Researcher: The target is an NADH-dependent flavin reductase, and the binder is a nanobody.

Target sequence: MQVSEVDARSFRRVMGKFATGVTVVSFIHEGQPTGMTANAFMSLSVDPPMVLIAVRTQARFASSIKAGDAFGISFLREEHEGLSSHFGGRPDPEHSPVFSDLGAAPVLEGALVQLAVRANAVHVGGDHLIYTADVEALDESDGRPLLFFSGAYKQLHALDPATCWFDLG

Starting nanobody: QVQLQESGGGLVQPGGSLRLSCAASGSNVKFSLMGWYRQAPGKQRELVAAIISGGQTLYADSVKGRFTISRDNAKNTVYLQMNSLKPEDTAVYYCTAIADDDGDKYWGQGTQVTVSS

Predicted complex (target, then binder):
């Protein structure tokens, strides 16, 4: 009776050890821009430029976006924990997220990175849908990313690099 | 409790057609995805077709152009029209559905489709 089963709690805990950035995927729903927090994002291809996301089948994104449709992906900054929670299903009335347009896609104003993408294929992956998408436009700003690790938001920590090179005498 | 009931399986000659139905019963549950998987003896279960609540349909390459999935939301029923059947389509076909509210996944008990000359 030594069947190795992976239970959902252990799976989520172990997957959380893979540190990620945090994104908001954004799209038009009933004529209005909306967003949803996602960290199942990866770059996929350089030529052509492509990315990949995975979303649950019950997500509004899944019922709204099909192959051929445009959508946005915004990388969150370290100070955007509140926006992540807002689009992750805990809306905060004091947050007033602002969307702007990049190409054919709504994107989150003030994000570290904004991508305008177009879904080119959709696949079933268990209880998720996998979207591959062509990157049609991108923009970036200075700043540090919001990170996610072991179920918690984190910040990038670095040593101050400027202090030592001149003292090599 | 949600239960999925398949019907429409059977024996058919190569080149023939069958229509599978799967009705969901129980509470007033909406589904984000309904679909069909199949499993032939000695093989792994594989996706055949899926339909997402927004209407998008997805098919395995081996059945594209021959099979059509559709759903009737009023009856909470998904259909699989299988045309131009081949012996390699012989399998137990399982209905599946994912609930929109909590993401729970449901399976039917399966219906046998046998394509033989």
């Amino acid at each position: 009776m030594q069947v190795s089963e992976v239970d959902a709690r252990s799976f989520r805990r172990v997957m959380g050890k893979f540190a990620t950035g945090v994104t908001v995927v954004s799209f038009i729903h009933e004529g209005q821009p909306t967003g949803m927090t996602a960290n199942a994002f990866m770059s996929l291809s350089v030529d052509p430029p492509m990315v990949l996301i995975a979303v649950r089948t019950q997500a509004r994104f899944a019922s709204s976006i099909k192959a051929g449709d445009a959508f946005g992906i915004s990388f969150l900054r370290e100070e955007h924990e509140g926006l992540s929670s807002h689009f992750g299903g805990r809306p905060d009335p004091e947050h007033s997220p602002v969307f702007s347009d990049l190409g054919a896609a709504p994107v989150l104003e003030g994000a570290l990175v904004q991508l305008a993408v177009r879904a080119n294929a959709v696949h079933v992956g268990g209880d998720h849908l996998i979207y591959t998408a062509d990157v049609e436009a991108l923009d970036e700003s200075d700043g540090r990313p919001l990170l996610f690790f072991s179920g918690a938001y984190k910040q990038l920590h670095a040593l101050d690099p400027a202090t030592c090179w001149f003292d090599l005498g | 409790q949600v239960q999925l009931q398949e019907s429409g399986g059977g024996l058919v000659q190569p080149g023939g057609s069958l229509r599978l139905s799967c009705a969901a019963s129980g509470s007033n549950v909406k589904f984000s995805l309904m679909g069909w998987y199949r499993q032939a003896p000695g093989k792994q279960r594989e996706l055949v077709a899926a339909i997402i609540s927004g209407g998008q349909t997805l098919y395995a390459d081996s059945v594209k152009g021959r099979f059509t999935i559709s759903r009737d939301n009023a009856k909470n029923t998904v259909y699989l029209q299988m045309n131009s059947l081949k012996p390699e389509d012989t399998a137990v076909y399982y209905c599946t559905a994912i609930a929109d509210d909590d993401g729970d996944k449901y399976w039917g008990q399966g219906t046998q489709v046998t394509v033989s000359s």

Where does the nanobody sit?

Modeller: On a site made of strand residues Val122, His123, Val124, Leu129 and Tyr131, helical Ala62 and Ser63, and loop residues including Thr57, Gln58, Ile65, Lys66, Gly126 and Asp127. Numbering is sequential along each chain, with no antibody scheme. All structures and outcomes here are computed predictions, not measurements. Each round is compared with the reference, the best design so far.

Researcher: Round 1 mutates the nanobody's lysine 30 to arginine, in CDR1. The lysine has no lasting contact with the target. What happens?

Modeller: Predicted affinity is essentially unchanged, so the starting design remains the reference. Arg30 makes no lasting contact either, which probably explains why exchanging these positive side chains matters little.

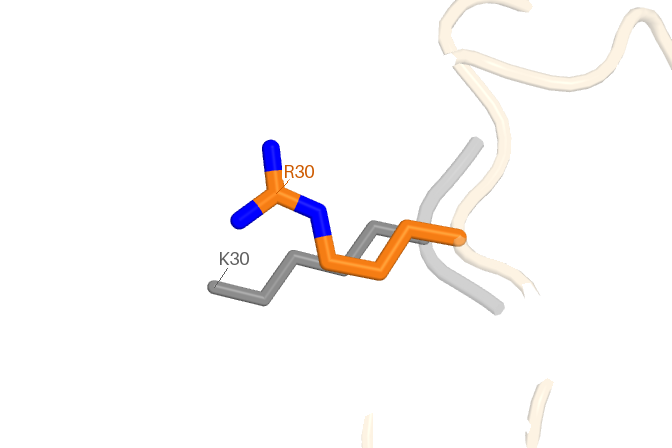
Lysine 30 to arginine, with no target residue near enough to draw; close-ups show old side chains gray, new ones orange and target residues blue. Dashes in these pictures mark polar contacts in a single prediction; a bond that most other predictions lack is treated as absent in the text.

Researcher: Round 2 changes glycine 103 to leucine in CDR3, where the glycine grazes the target's Gln58.

Modeller: That is a large predicted loss. The nanobody can no longer be placed reliably on the target. The loop may need glycine's small size or its unusual backbone freedom.

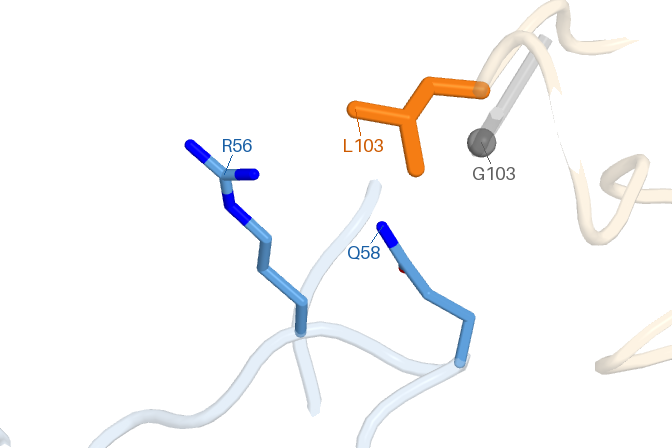
Glycine 103 to leucine, with target Arg56 and Gln58.

Researcher: Round 3 combines serine 32 to histidine, leucine 58 to tyrosine and glycine 103 to tyrosine. Ser32 hydrogen-bonds to target Thr57 and rests against it and Gln58. The binder's Leu58, in CDR2, meets target Val122, and Gly103 skims Gln58.

Modeller: This is expected to be a much weaker binder, and no trustworthy arrangement emerges. Three larger rings may crowd the interface, but their effects cannot be separated.

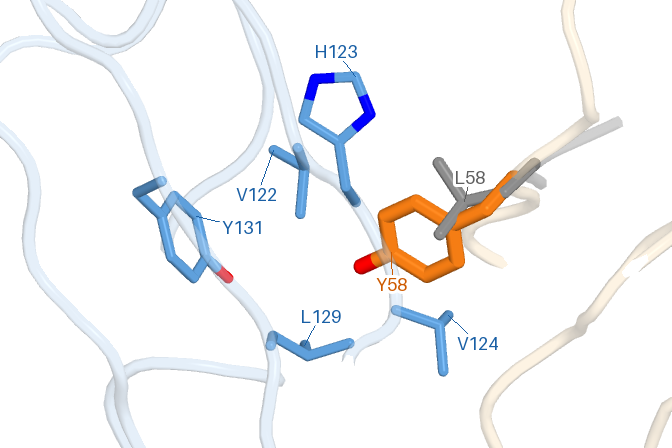
Leucine 58 to tyrosine, with target Val122, His123, Val124, Leu129 and Tyr131.

Researcher: Round 4 makes two CDR2 mutations, serine 53 to asparagine and glutamine 56 to lysine. Ser53 brushes target Ser63, while Gln56 lies against target Lys66 and Val122.

Modeller: Predicted affinity decreases sharply, leaving no dependable picture of the complex. A lysine beside the target's Lys66 could be repelled, although neither mutation is tested alone.

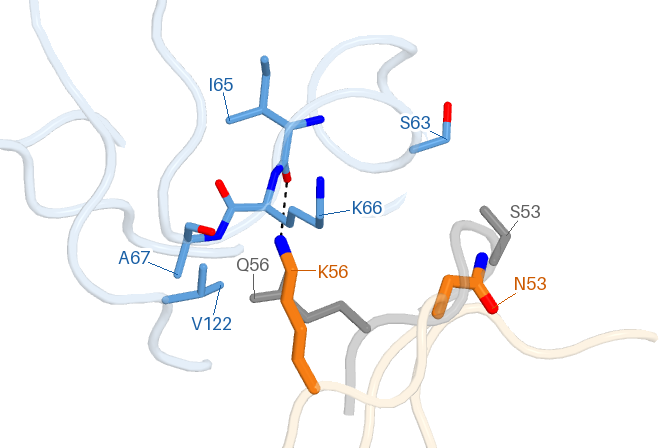
Glutamine 56 to lysine and serine 53 to asparagine, with target Ser63, Lys66 and Val122.

Researcher: What about round 5, glycine 54 to tyrosine with glutamine 56 to isoleucine? Gly54 just reaches target Ser63, and Gln56 contacts Lys66 and Val122.

Modeller: The pair is expected to hurt badly, and the nanobody's position becomes uncertain. Tyrosine might not fit beside the helix, or the site might need glutamine's polar amide.

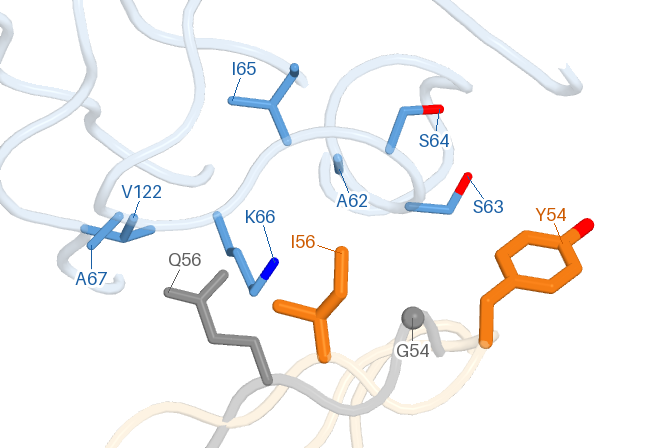
Glutamine 56 to isoleucine and glycine 54 to tyrosine, with target Ser63, Ile65, Lys66 and Val122.

Researcher: Round 6 takes serine 32 to threonine, alanine 99 to leucine and glycine 103 to aspartate. Ser32 has its hydrogen bond to target Thr57, and the other two lightly contact target Gln58.

Modeller: Predicted affinity is far lower, with no reliable contacts to inspect. Each mutation adds bulk near Gln58, so crowding is plausible.

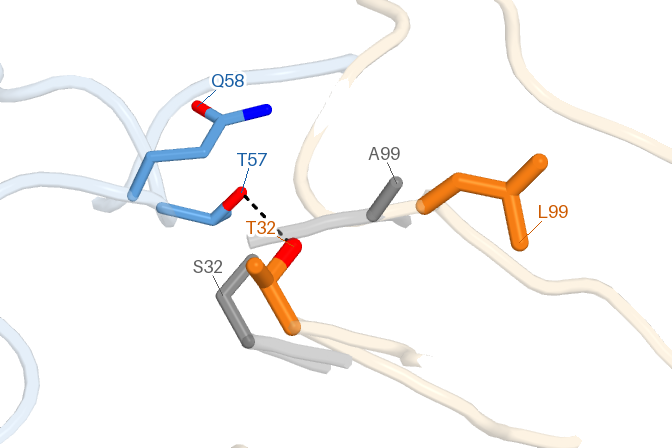
Serine 32 to threonine and alanine 99 to leucine, with target Thr57 and Gln58.

Researcher: Round 7 has serine 32 to asparagine, leucine 58 to phenylalanine and aspartate 102 to asparagine. On the target, the serine meets Thr57 and Gln58, the leucine meets Val122, and the aspartate grazes Gln58.

Modeller: Another large predicted loss, without a convincing placement. A disturbed hydrogen bond to Thr57 or an oversized ring near Val122 could be responsible, but no mutation is isolated.

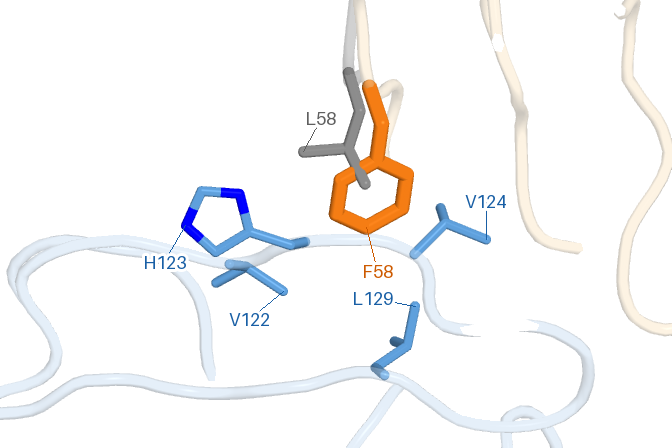
Leucine 58 to phenylalanine, with target Val122, His123, Val124 and Leu129.

Researcher: Round 8 changes aspartate 101 to glutamate, at a CDR3 position without persistent target contact.

Modeller: Predicted affinity stays about level, and the reference is still the starting design. Glu101 keeps the charge and likewise finds no partner, so the extra length seems unimportant.

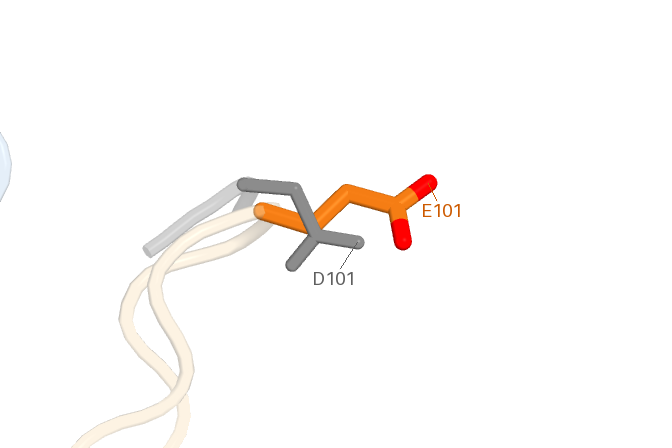
Aspartate 101 to glutamate, with no target residue near enough to draw.

Researcher: Round 9 is alanine 50 to glycine in CDR2. The alanine only brushes target Val124.

Modeller: It is expected to hurt greatly, and the complex loses its clear arrangement. So faint a contact does not explain that. Perhaps the methyl group supports the nanobody's local structure, which glycine would loosen.

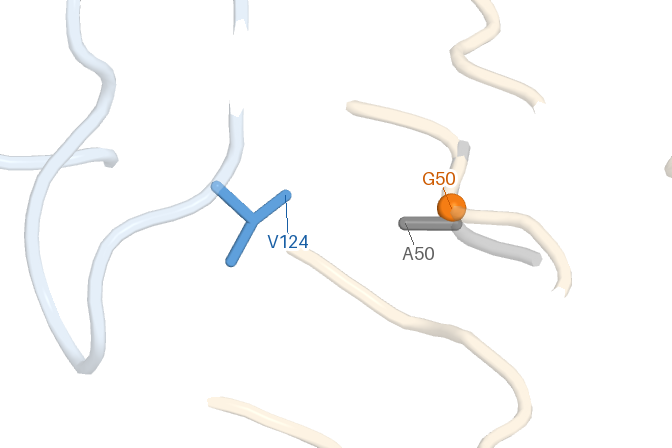
Alanine 50 to glycine, with target Val124.

Researcher: Round 10 pairs isoleucine 52 to valine with serine 53 to asparagine. Ile52 rests on target Leu129, and Ser53 skims target Ser63.

Modeller: Predicted affinity increases, and this becomes the reference. Val52 still meets Leu129, while Asn53 lightly reaches both Ala62 and Ser63. These small differences do not settle which mutation helps. Since Asn53 is acceptable here, Lys56 looks the likelier problem in round 4.

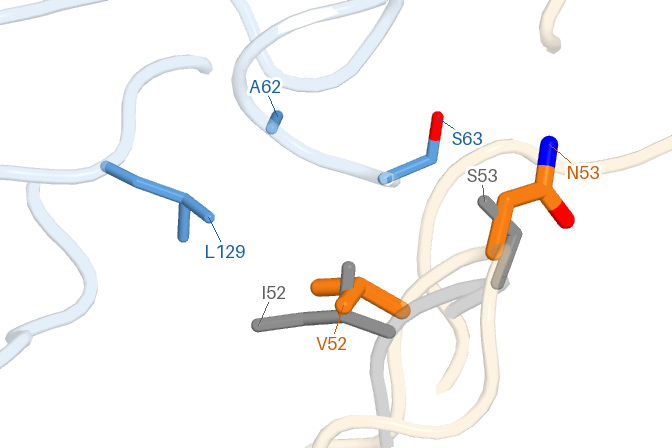
Isoleucine 52 to valine and serine 53 to asparagine, with target Ala62, Ser63 and Leu129.

Researcher: Round 11 changes aspartate 100 to glutamine in CDR3. The aspartate makes marginal contact with target Gln58.

Modeller: This is expected to be a stronger binder, so the mutation joins the reference. Gln100 lies against Gln58, with hydrogen bonds from its own backbone to that residue and from its side chain to Gln58's backbone. The longer, neutral amide can donate a hydrogen bond, which aspartate normally cannot, and that probably helps.

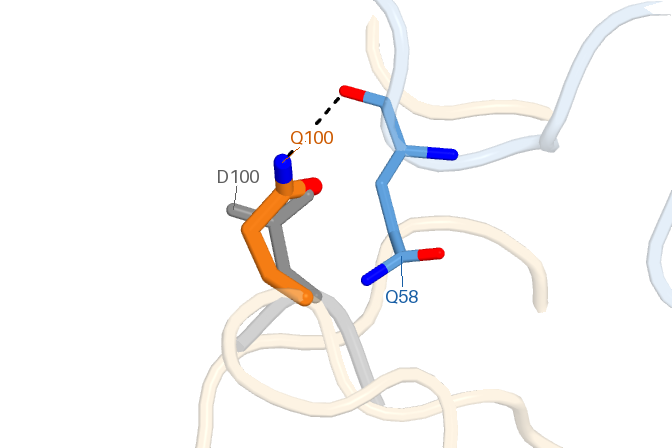
Aspartate 100 to glutamine, with target Gln58.

Researcher: Round 12 combines leucine 58 to isoleucine, aspartate 104 to glutamate and lysine 105 to isoleucine. Leu58 contacts target Val122, Asp104 has no stable partner, and Lys105 grazes target Gly126.

Modeller: A predicted gain, and all three enter the reference. Ile58 spans target Val122 and Val124, Glu104 remains free, and Ile105 brushes target Asp127. The binder's Gln56 also recovers its packing against Val122, which had lapsed since the start. Isoleucine's branching may suit the two valines, though the credit belongs to the set.

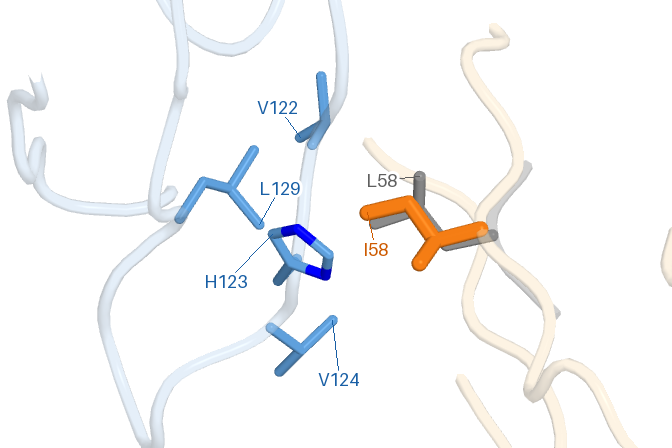
Leucine 58 to isoleucine, with target Val122, His123, Val124 and Leu129.

Researcher: Round 13 takes leucine 33 to glutamine and glutamine 100 to histidine. Leu33, in CDR1, leans on target Thr57, and Gln100 has its hydrogen bonds with target Gln58.

Modeller: Predicted affinity is much lower. Both new residues keep those neighbours, but His100 lacks the hydrogen bonds, and the binder's Ile58 loses target Val122. The missing bonds and a polar group replacing leucine could both contribute.

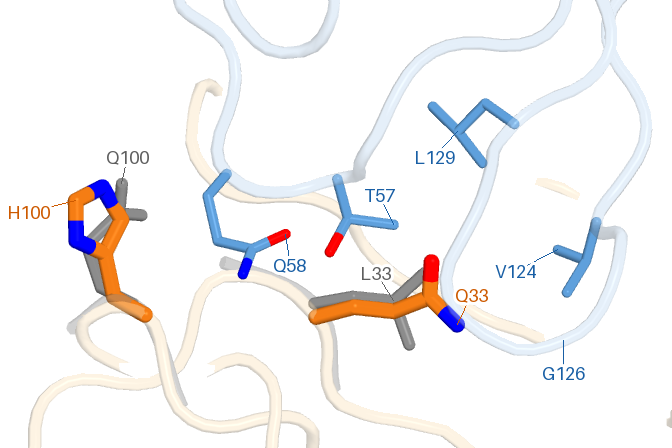
Leucine 33 to glutamine and glutamine 100 to histidine, with target Thr57, Gln58 and Val124.

Researcher: In round 14 it is isoleucine 58 to tyrosine and glycine 103 to asparagine. Ile58 covers target Val122 and Val124, and Gly103 skims target Gln58.

Modeller: Together they are expected to hurt severely, and no credible placement remains. Either could be responsible, since both positions also changed in earlier predicted losses.

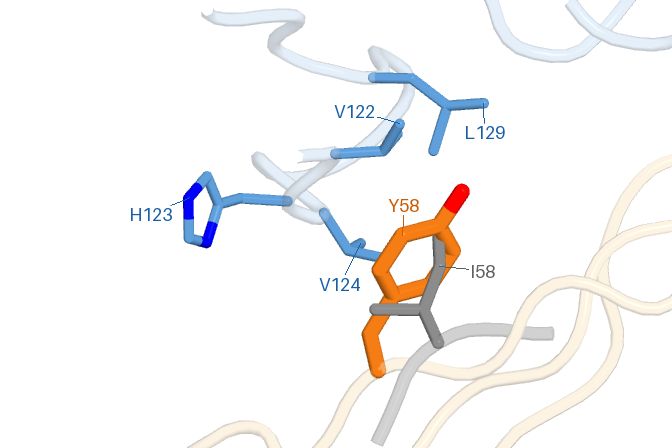
Isoleucine 58 to tyrosine, with target Val122, His123, Val124 and Leu129.

Researcher: Round 15 brings glutamine 56 to alanine, isoleucine 58 to phenylalanine and alanine 99 to serine. In this reference, Gln56 hydrogen-bonds to target Tyr131 and the Ile65 backbone, besides contacting Lys66 and Val122. Ile58 sits on the two valines, and Ala99 grazes target Gln58.

Modeller: Predicted affinity decreases steeply. Ala56 holds no lasting contact, and Ser99 still only grazes Gln58. Phe58 keeps both valines and adds target Leu129, while the binder's Leu33 picks up Val124. The extra hydrophobic contact apparently cannot offset the costs, most plausibly the loss of Gln56's interactions.

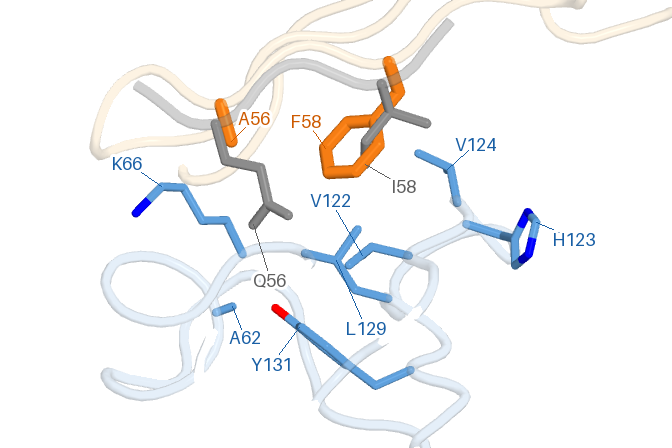
Isoleucine 58 to phenylalanine and glutamine 56 to alanine, with target Lys66, Val122, Val124, Leu129 and Tyr131.

Researcher: Round 16 changes asparagine 53 to serine, isoleucine 58 to leucine and isoleucine 98 to valine. Asn53 brushes target Ala62 and Ser63, Ile58 spans the valines, and Ile98 in CDR3 rests against target Thr57 and Asp127.

Modeller: This is expected to be a far weaker binder. Ser53 brushes only Ser63, Leu58 keeps only Val122, and Val98 scarcely reaches Thr57. Although Leu33 gains target Val124, thinner contact at all three positions probably outweighs that.

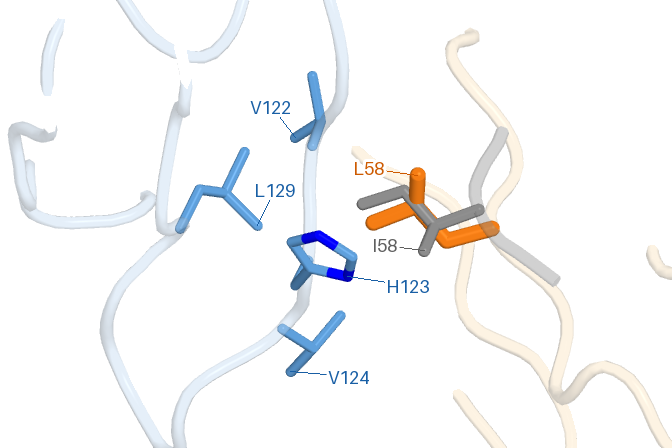
Isoleucine 58 to leucine, with target Val122, His123, Val124 and Leu129.

Researcher: Round 17 is isoleucine 98 to threonine alone, again starting from its contacts with target Thr57 and Asp127.

Modeller: Predicted affinity is lower. Thr98 merely grazes Thr57, and the binder's Val52 loses target Leu129, though Leu33 gains Val124. As with valine, the shorter side chain seems unable to fill the space that isoleucine occupies.

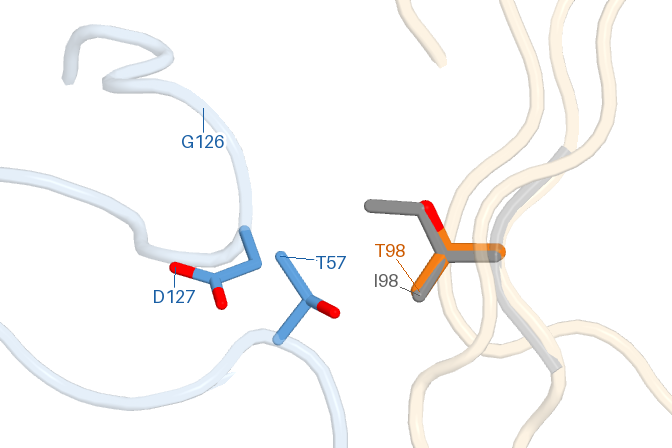
Isoleucine 98 to threonine, with target Thr57, Gly126 and Asp127.

Researcher: Round 18 pairs valine 52 to isoleucine with alanine 99 to glycine. Val52 contacts target Leu129, and Ala99 skims target Gln58.

Modeller: Predicted affinity is about the same, so the reference stands. Ile52 and Gly99 keep those contacts, and Leu33 adds target Val124. Position 52 seems to accept either branched residue. That hints that Asn53 matters in round 10, though the accompanying mutation here leaves room for doubt.

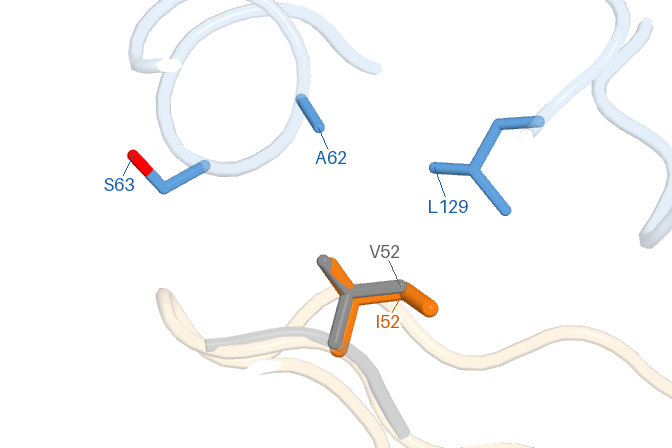
Valine 52 to isoleucine, with target Ala62, Ser63 and Leu129.

Researcher: Which design is best overall?

Modeller: The round 12 design, whose predicted affinity is far higher than the starting nanobody's and whose interface is modelled with confidence. It carries Val52, Asn53, Ile58, Gln100, Glu104 and Ile105.

Final nanobody: QVQLQESGGGLVQPGGSLRLSCAASGSNVKFSLMGWYRQAPGKQRELVAAIVNGGQTIYADSVKGRFTISRDNAKNTVYLQMNSLKPEDTAVYYCTAIAQDDGEIYWGQGTQVTVSS

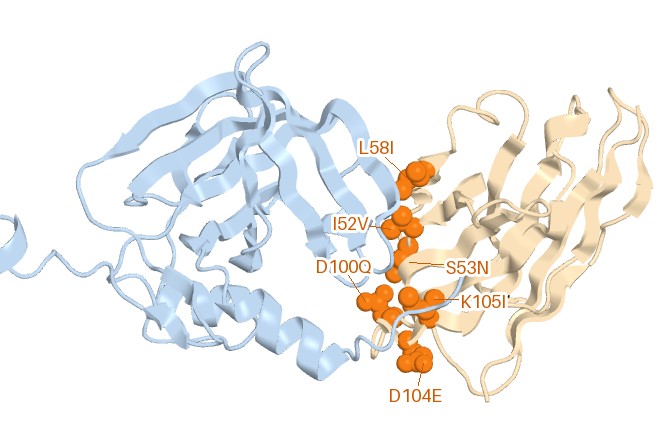
The whole final complex, with the target pale blue, the binder pale orange and side chains that differ from the start as orange spheres.

Researcher: What does this target want from a binder?

Modeller: The predictions favor aliphatic side chains against its hydrophobic strands: the binder's Ile58 across Val122 and Val124, framework Leu47 on Val124, and valine or isoleucine at 52 on Leu129. Against the target's loops, they favor Leu33 on Thr57 and the full reach of Ile98 toward Thr57 and Asp127.

Around that packing, they favor neutral hydrogen-bonding residues: Ser32 for target Thr57, Gln56 for target Tyr131 and the Ile65 backbone, and Gln100 for target Gln58. Asn53 beside the helix may also contribute.

The clearest things to avoid, from single mutations, are glycine at binder position 50, threonine at 98 and leucine at 103. Every other replacement of Gly103 also accompanies a large predicted loss, as do aromatics at 58 and all the substitutions tried at Ser32 and Gln56, although those warnings rest on combined mutations.